User: The target is the antitoxin SocA-like Panacea domain-containing protein from Halomonas.

Target sequence: MANVLNIANYLLAKAAASEGERAKLSNLKLQKLLYYVQGFHAVLLKRPAFDDRIEAWMHGPVIPTVYHHYKDHGNAQIPAIMPLEEVEIDEETAELVDEVFNVYAQHSAWHLRNLTHEEDPWINRFDANSGSSEIKLEDLEAFFPSLLE

Starting nanobody, numbered sequentially rather than by an antibody scheme: QVQLQESGGGTVQPGGSLKLSCSAAPEITSSISAMGWFRQAPGQEREFVAGIFRIRSVTYYADSVKGRFTISRDNAMNAVYLQMNSVKAEDTAVYYCAAQLLITGIGRPGAYDYWGQGTQVTVSS

A model of the two together, with the target as the first chain:
């Protein structure tokens, strides 16, 4: 199981080597990519990619520890701080992150946000009156197989 | 103009084999998340046959073809293939290739952003 910030650094390094929309990795977009990484990792690799809590916020799923780590960037692009080969991440997880990045990073942060609003993990956990609650691993395990059917 | 192009259709005897191919235009290949095959017989709605995802090459098959048909792809998602074995009369249809840009459901026609023009497969003795 990788540290969530290692996965974030891996995604940022991938974005730095990319062009177009894939290169535009804001804090909002990073949160969506990490959410999709965790969901596919759980159902395809049968284990979570990270232990950190995911919450349903107004603009979709968020990993609060990662959000606050990068909050000083506001809505600007987050720069990579290390090359891909220096990120501590196991090979199997890295391959999955590569594939998820290829599919999802081509979309804007707002497009990904809207996509998550149509998915059960966010729908079932978001409450506009009381704020956010946790999107649990079992919520991802219940939903993500349907994307593959 | 043409974003997906099917080939390989034709006439085959019951119990025989046929391989369909679909090529994607270069300008869309990096954006494709999944590709699928659908078919439509006269008077019927278009039905899902098989699909394959870019992520880990996960495959999914309609119950009616499971064990007889195999979907595969090249690494770049430039092309997808449908190997049809042990064909039956009920496999007679126009076969359509389709591609998704977002992963929203492999078996749902409405989830697909691009469609080929179709290739006829006829199973007859």
């Amino acid at each position: 199981m990788a540290n969530v910030l290692n996965i974030a650094n891996y995604l940022l390094a991938k974005a730095a080597a990319s062009e177009g929309e894939r290169a535009k990795l804001s804090n909002l977009k990073l949160q969506k990519l990490l959410y999709y990484v965790q969901g596919f990792h759980a159902v395809l690799l049968k284990r979570p990619a990270f232990d950190d809590r995911i919450e349903a916020w107004m603009h979709g799923p968020v990993i609060p520890t990662v959000y606050h780590h990068y909050k000083d960037h506001g809505n600007a692009q987050i720069p990579a701080i290390m090359p891909l080969e220096e990120v501590e991440i196991d090979e199997e997880t890295a391959e999955l992150v590569d594939e998820v990045f290829n599919v999802y990073a081509q979309h804007s942060a707002w497009h990904l946000r809207n996509l998550t609003h149509e998915e059960d993990p966010w729908i079932n956990r978001f409450d506009a009156n009381s704020g956010s609650s946790e999107i649990k691993l079992e919520d991802l395990e219940a939903f993500f197989p349907s994307l593959l059917e | 103009q043409v974003q997906l192009q099917e080939s390989g259709g034709g006439t085959v005897q019951p119990g025989g084999s046929l391989k369909l191919s679909c090529s994607a235009a270069p300008e869309i290949t990096s954006s494709i998340s999944a590709m699928g095959w659908f078919r439509q017989a006269p008077g019927q709605e278009r039905e899902f046959v098989a699909g394959i995802f870019r992520i880990r090459s996960v495959t999914y098959y309609a119950d009616s073809v499971k064990g007889r048909f195999t979907i595969s792809r090249d690494n770049a998602m430039n092309a997808v293939y449908l190997q049809m074995n042990s064909v039956k009369a009920e496999d007679t249809a126009v076969y359509y290739c389709a591609a998704q840009l977002l992963i929203t459901g492999i078996g749902r026609p409405g989830a697909y952003d691009y469609w080929g023009q179709g290739t006829q497969v006829t199973v007859s003795s």

Every structure and effect on binding here is computed, not measured. What does the first round, I55V in the binder's CDR2, do?

Model: I55 has no contacts to describe, because the starting nanobody cannot be placed reliably on the target. Predicted affinity is lower with valine. The variant's placement is also uncertain, so no structural reason emerges.

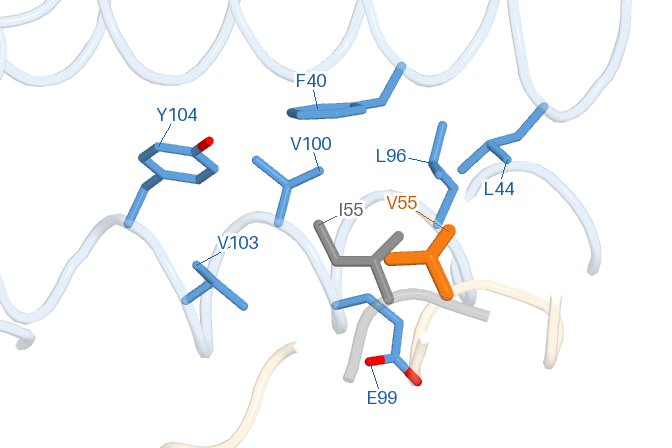
I55V near target residues including L44, L96 and E99, with the old side chain gray, the new one orange and the target's residues blue. Here and below, any dashes link polar atoms that lie close in one sampled model; only those that persist from model to model count as bonds in the text.

User: What about S33K in CDR1?

Model: The partners of S33 are likewise unknown. This substitution lowers predicted affinity, and the long, positive side chain brings no definite binding mode.

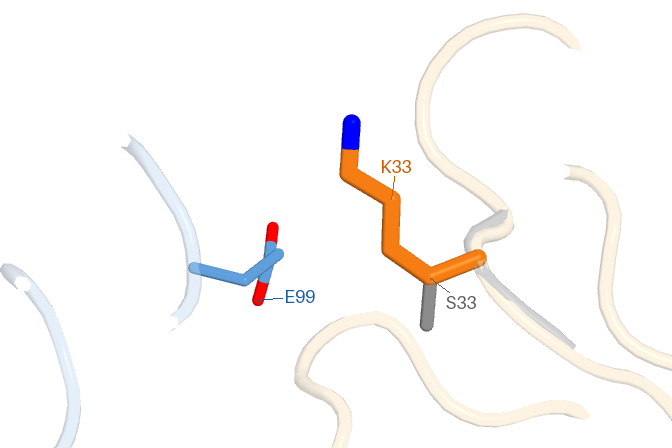
S33K beside target E99.

User: And S31T in CDR1, with G105A and G107D in CDR3?

Model: None of the three has a known contact. Together they give lower predicted affinity. Replacing glycines restricts a loop, but without a trustworthy complex the cause stays open.

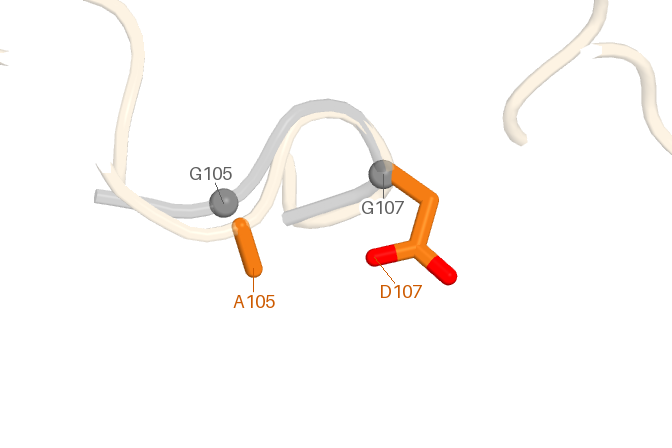
G105A and G107D, with no target residue near enough to draw.

User: How do S30Y, S31N and G105Q fare?

Model: Again, the old residues cannot be located against the target. Predicted affinity comes out lower, and the docking remains unresolved.

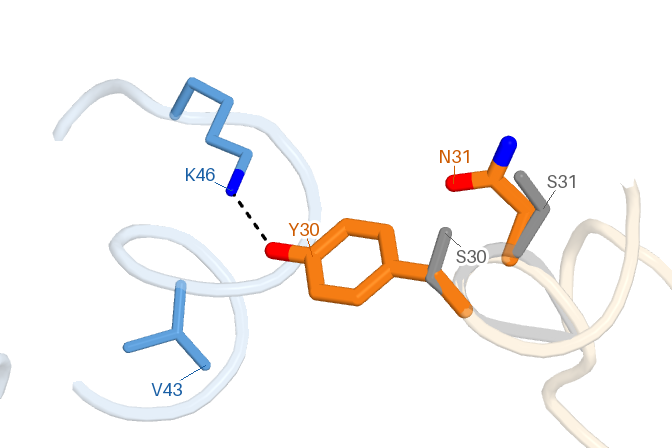
S30Y and S31N with target V43 and K46.

User: What if I55V is paired with L102P in CDR3?

Model: Neither I55 nor L102 has assignable partners. The pair is lower in predicted affinity, with no dependable contacts to explain why. The starting nanobody remains the parent sequence, the best so far, on which each round builds.

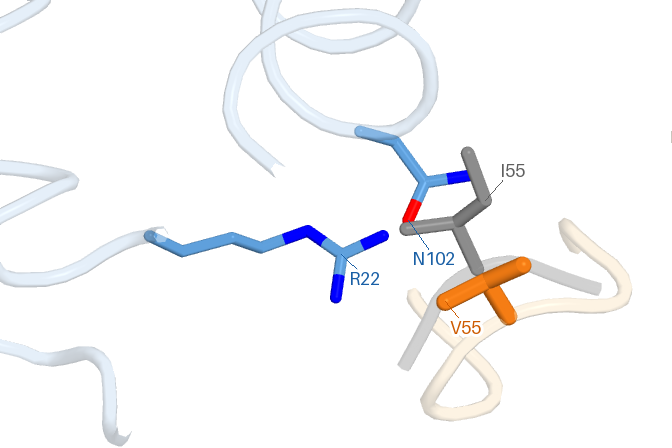
I55V with target R22 and N102.

User: Next are F53Y and R56G in CDR2, with T104I in CDR3.

Model: F53, R56 and T104 have no established contacts either. Predicted affinity is far higher, and this becomes the parent sequence. The nanobody now takes a definite position. Its Y53 lies against target L44 and L148 and hydrogen bonds to the L148 backbone, I104 meets target F40 and V103, and G56 grazes target L44 and L45. Added hydrophobic surface, a new hydroxyl and the removal of a bulky charge plausibly suit this greasy helical patch, though their contributions cannot be separated.

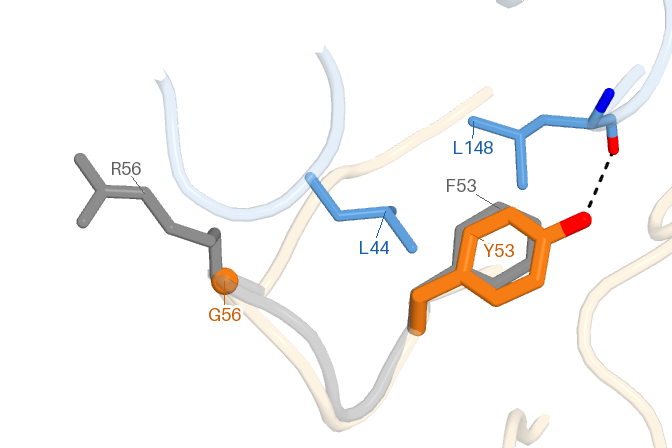
R56G and F53Y with target L44 and L148.

User: From there, what do Y53N and Y60W do?

Model: Y53 holds target L44 and L148, while Y60, also in CDR2, rests against target L148 and E149. Replacing both makes predicted affinity far lower. The binding mode becomes uncertain again. Asparagine may be too short and polar to cover the leucines, and tryptophan may be too large, but either could be responsible.

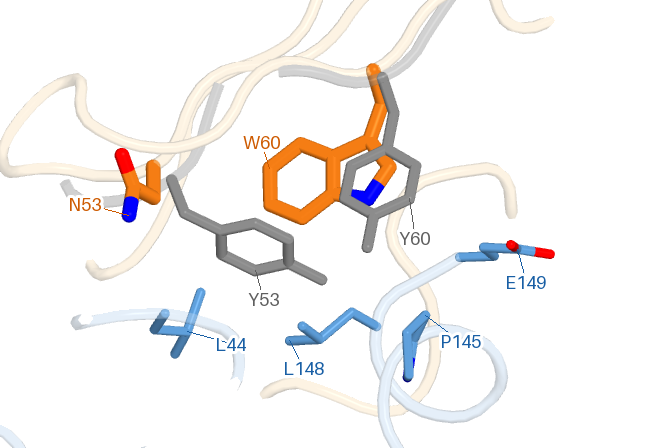
Y60W and Y53N overlaid on the parent sequence's pose, with target L44, P145, L148 and E149.

User: What about G107S alone?

Model: G107 in CDR3 only brushes target E149. With serine, predicted affinity is higher, so the substitution is kept. S107 is just as marginal a contact, but binder Y60 gains a hydrogen bond to the backbone of target P145. The benefit may be indirect, through a less flexible loop that seats the binder differently.

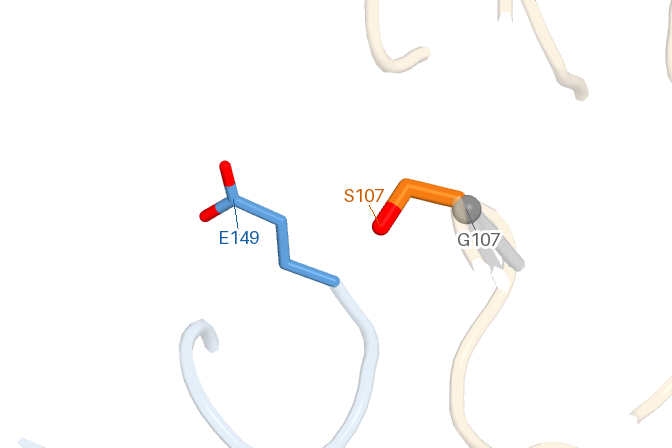
G107S next to target E149.

User: And S57G with I103L?

Model: S57 in CDR2 has no lasting contact, while I103 in CDR3 touches target F40 and E99. The pair has higher predicted affinity, and both enter the parent sequence. L103 keeps those partners and also reaches target L44 and L148. Meanwhile, binder L102 loses target N102, and binder G105 loses a backbone hydrogen bond with target L148. Leucine branches farther from the backbone and probably fits this hydrophobic patch better, though S57G may contribute.

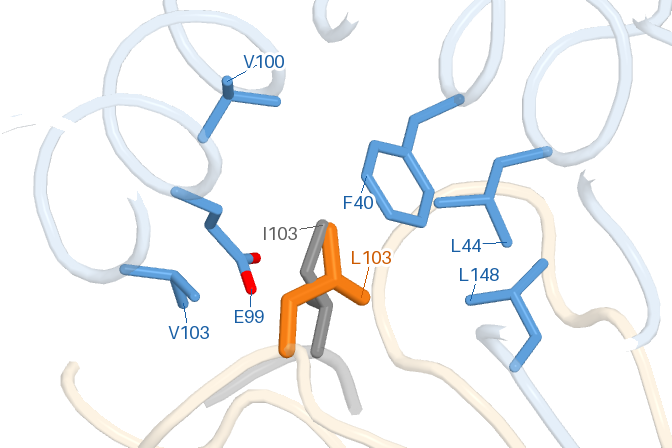
I103L among target F40, L44, E99, V100, V103 and L148.

User: What happens with Y60T?

Model: Y60 leans on target L148 and E149 and hydrogen bonds to the P145 backbone. Predicted affinity is far lower with threonine, so tyrosine stays. T60 makes no consistent contact, and binder I106 loses target E149. The long aromatic side chain seems necessary to reach the target's C-terminal end, and it may support CDR3 there.

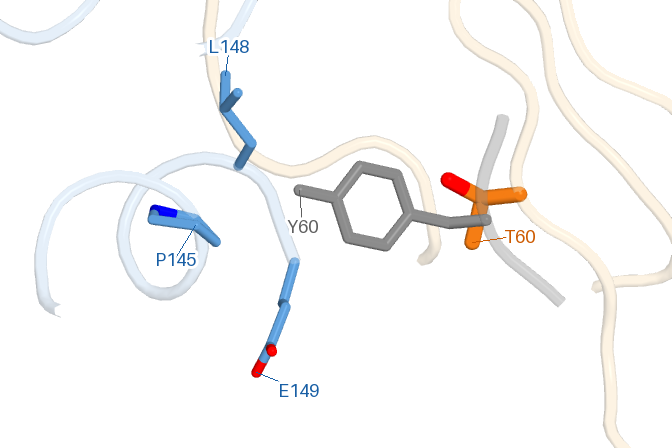
Y60T with target P145, L148 and E149.

User: How about Y53F, L103I and R108K?

Model: Y53 contacts target L44 and L148, L103 spans target F40, L44, E99 and L148, and R108 in CDR3 has no regular partner. This round gives lower predicted affinity and is dropped. F53 keeps the ring contacts but lacks the hydrogen bond to L148, I103 misses both leucines, and K108 skims target E149. Elsewhere, binder L102, I104 and G105 gain contacts while I55 and I106 lose some. The two reversions are the likeliest causes, but neither is isolated.

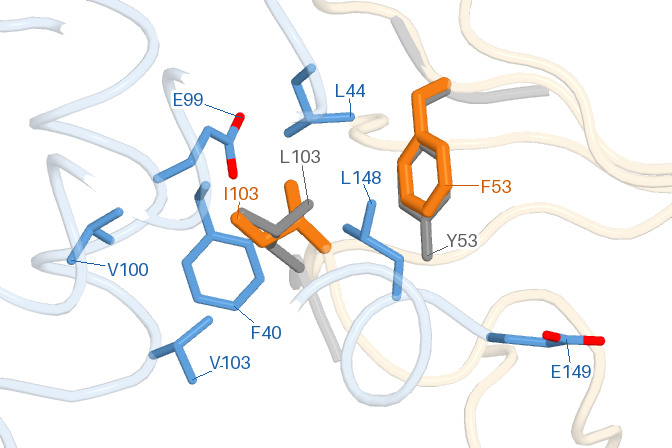
L103I and Y53F with target residues including F40, L44, E99 and L148.

User: What do G56K, Y60F and L103G do together?

Model: G56 sits at the edge of target L44 and L45, Y60 engages target P145, L148 and E149, and L103 covers the patch around target F40. Predicted affinity ends up far lower, leaving the parent sequence unchanged. The variant has no reliable placement. Removing the leucine side chain and the tyrosine hydroxyl could each hurt, as could crowding by lysine.

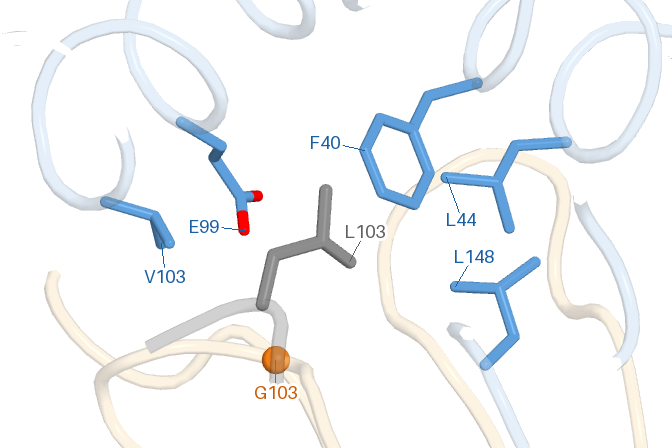
L103G overlaid on the parent sequence's pose, with target F40, L44, E99, V103 and L148.

User: And G105R with D113N, both in CDR3?

Model: G105 shares a backbone hydrogen bond with target L147, and D113 makes no persistent contact. Here predicted affinity is higher, and both are carried forward. R105 lies along target L147 and L148 and hydrogen bonds to the E149 backbone, while N113 stays unengaged. Arginine's long hydrocarbon stem and polar tip plausibly suit leucines beside an acidic chain end. Both substitutions also make the binder more positive against an acidic site, so D113N may share the credit.

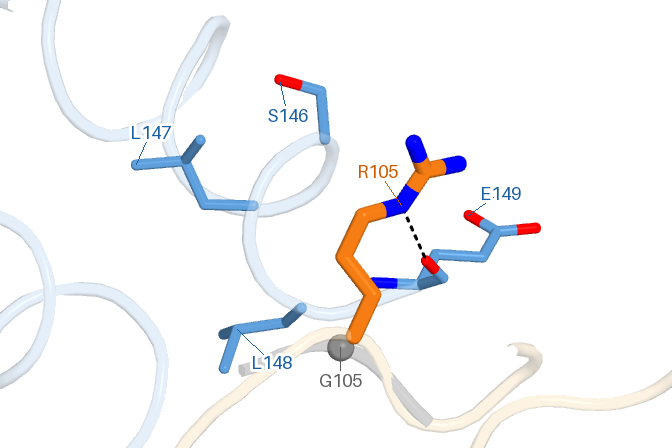
G105R alongside target S146, L147, L148 and E149.

User: What does G56K do by itself?

Model: G56 makes only glancing contact with target L44 and L45. Lysine gives lower predicted affinity, so glycine stays. K56 does touch target L45 and forms a salt bridge with target E92, and binder R105 gains a backbone hydrogen bond with target L147. However, Y53 loses target L44 and R105 loses target L148. The new salt bridge apparently fails to repay the disturbed hydrophobic packing.

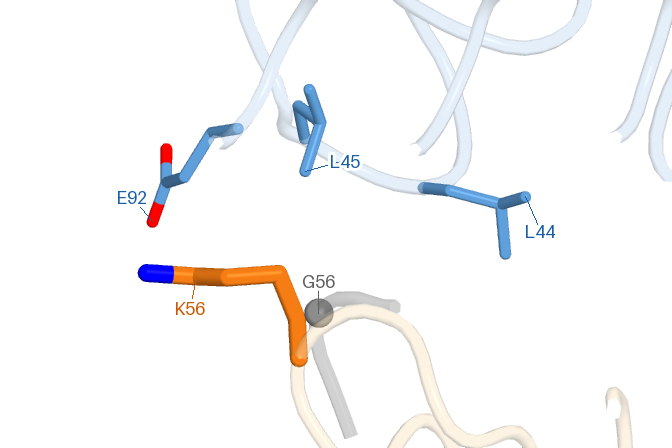
G56K with target L44, L45 and E92.

User: What about its neighbor, with I55N?

Model: I55 nestles among target L44, L45, E95, L96 and E99. Predicted affinity is far lower, and the substitution is discarded. The complex is no longer well defined. Asparagine is similar in size but polar, and burying its amide among leucines is probably costly.

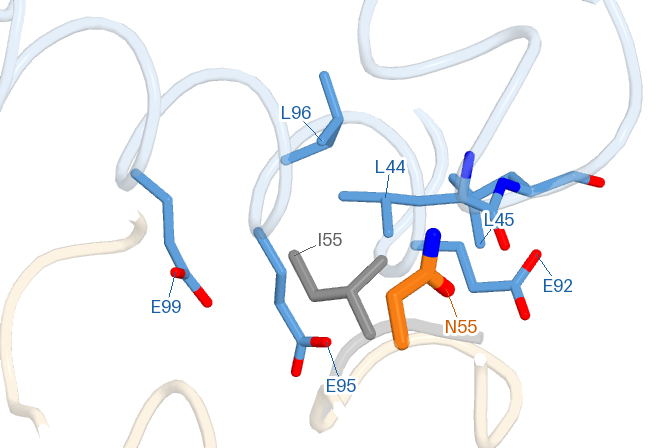
I55N overlaid on the parent sequence's pose, with target L44, L45, E92, E95, L96 and E99.

User: And S31R, L103G and S107G?

Model: S31 has no stable partner, L103 contacts target F40, L44, E99 and L148, and S107 just reaches target E149. The combination leaves predicted affinity far lower and is not kept. No dependable binding mode remains. Losing the central leucine is the likeliest reason, although L103G never appears alone and S107G undoes an earlier gain.

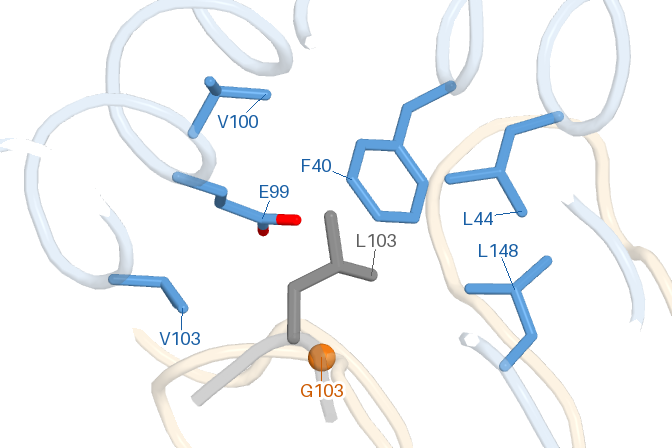
L103G with target F40, L44, E99, V100, V103 and L148.

User: Which design is best overall, and what does this target want from a binder?

Model: The best carries F53Y, R56G, S57G, I103L, T104I, G105R, G107S and D113N. Its predicted affinity is far higher than the starting nanobody's, and its interface is modelled with confidence.

Final sequence: QVQLQESGGGTVQPGGSLKLSCSAAPEITSSISAMGWFRQAPGQEREFVAGIYRIGGVTYYADSVKGRFTISRDNAMNAVYLQMNSVKAEDTAVYYCAAQLLLIRISRPGAYNYWGQGTQVTVSS

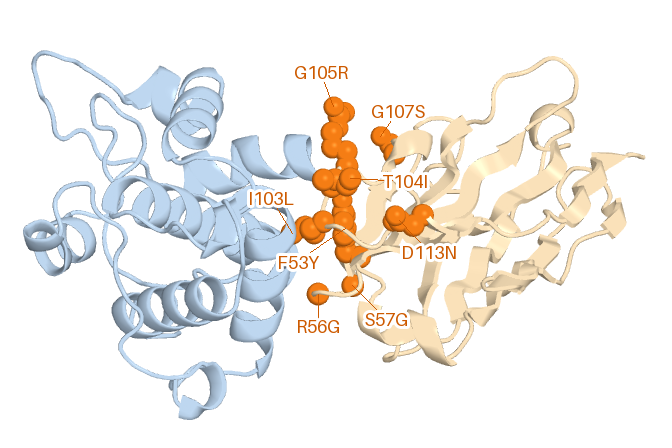
The whole final complex, with the target pale blue, the binder pale orange and side chains that differ from the start as orange spheres.

The predictions favor hydrophobic coverage of the target's helical patch around F40, L44, L45, V103 and L148. Binder I55 and L103 supply the central aliphatic side chains, supported by V58, L102 and I104. Tyrosines suit binder positions 53 and 60, where both rings meet target L148 and Y53 also hydrogen bonds to its backbone.

Polar contacts border that patch. Binder R105 and I106 hold the target's C-terminal end through packing and hydrogen bonds to its backbone. Binder R54, never varied, forms salt bridges with target E95 and E99, and binder S33 hydrogen bonds to E99. At the margins, glycine is favored at binder position 56 and serine at 107.

The predictions argue against a polar residue at 55, a short side chain at 60 and a long, charged one at 56, even when it gains a salt bridge. With less certainty, because those substitutions come in groups, they also disfavor removing the side chain at 103 or the ring or hydroxyl at 53.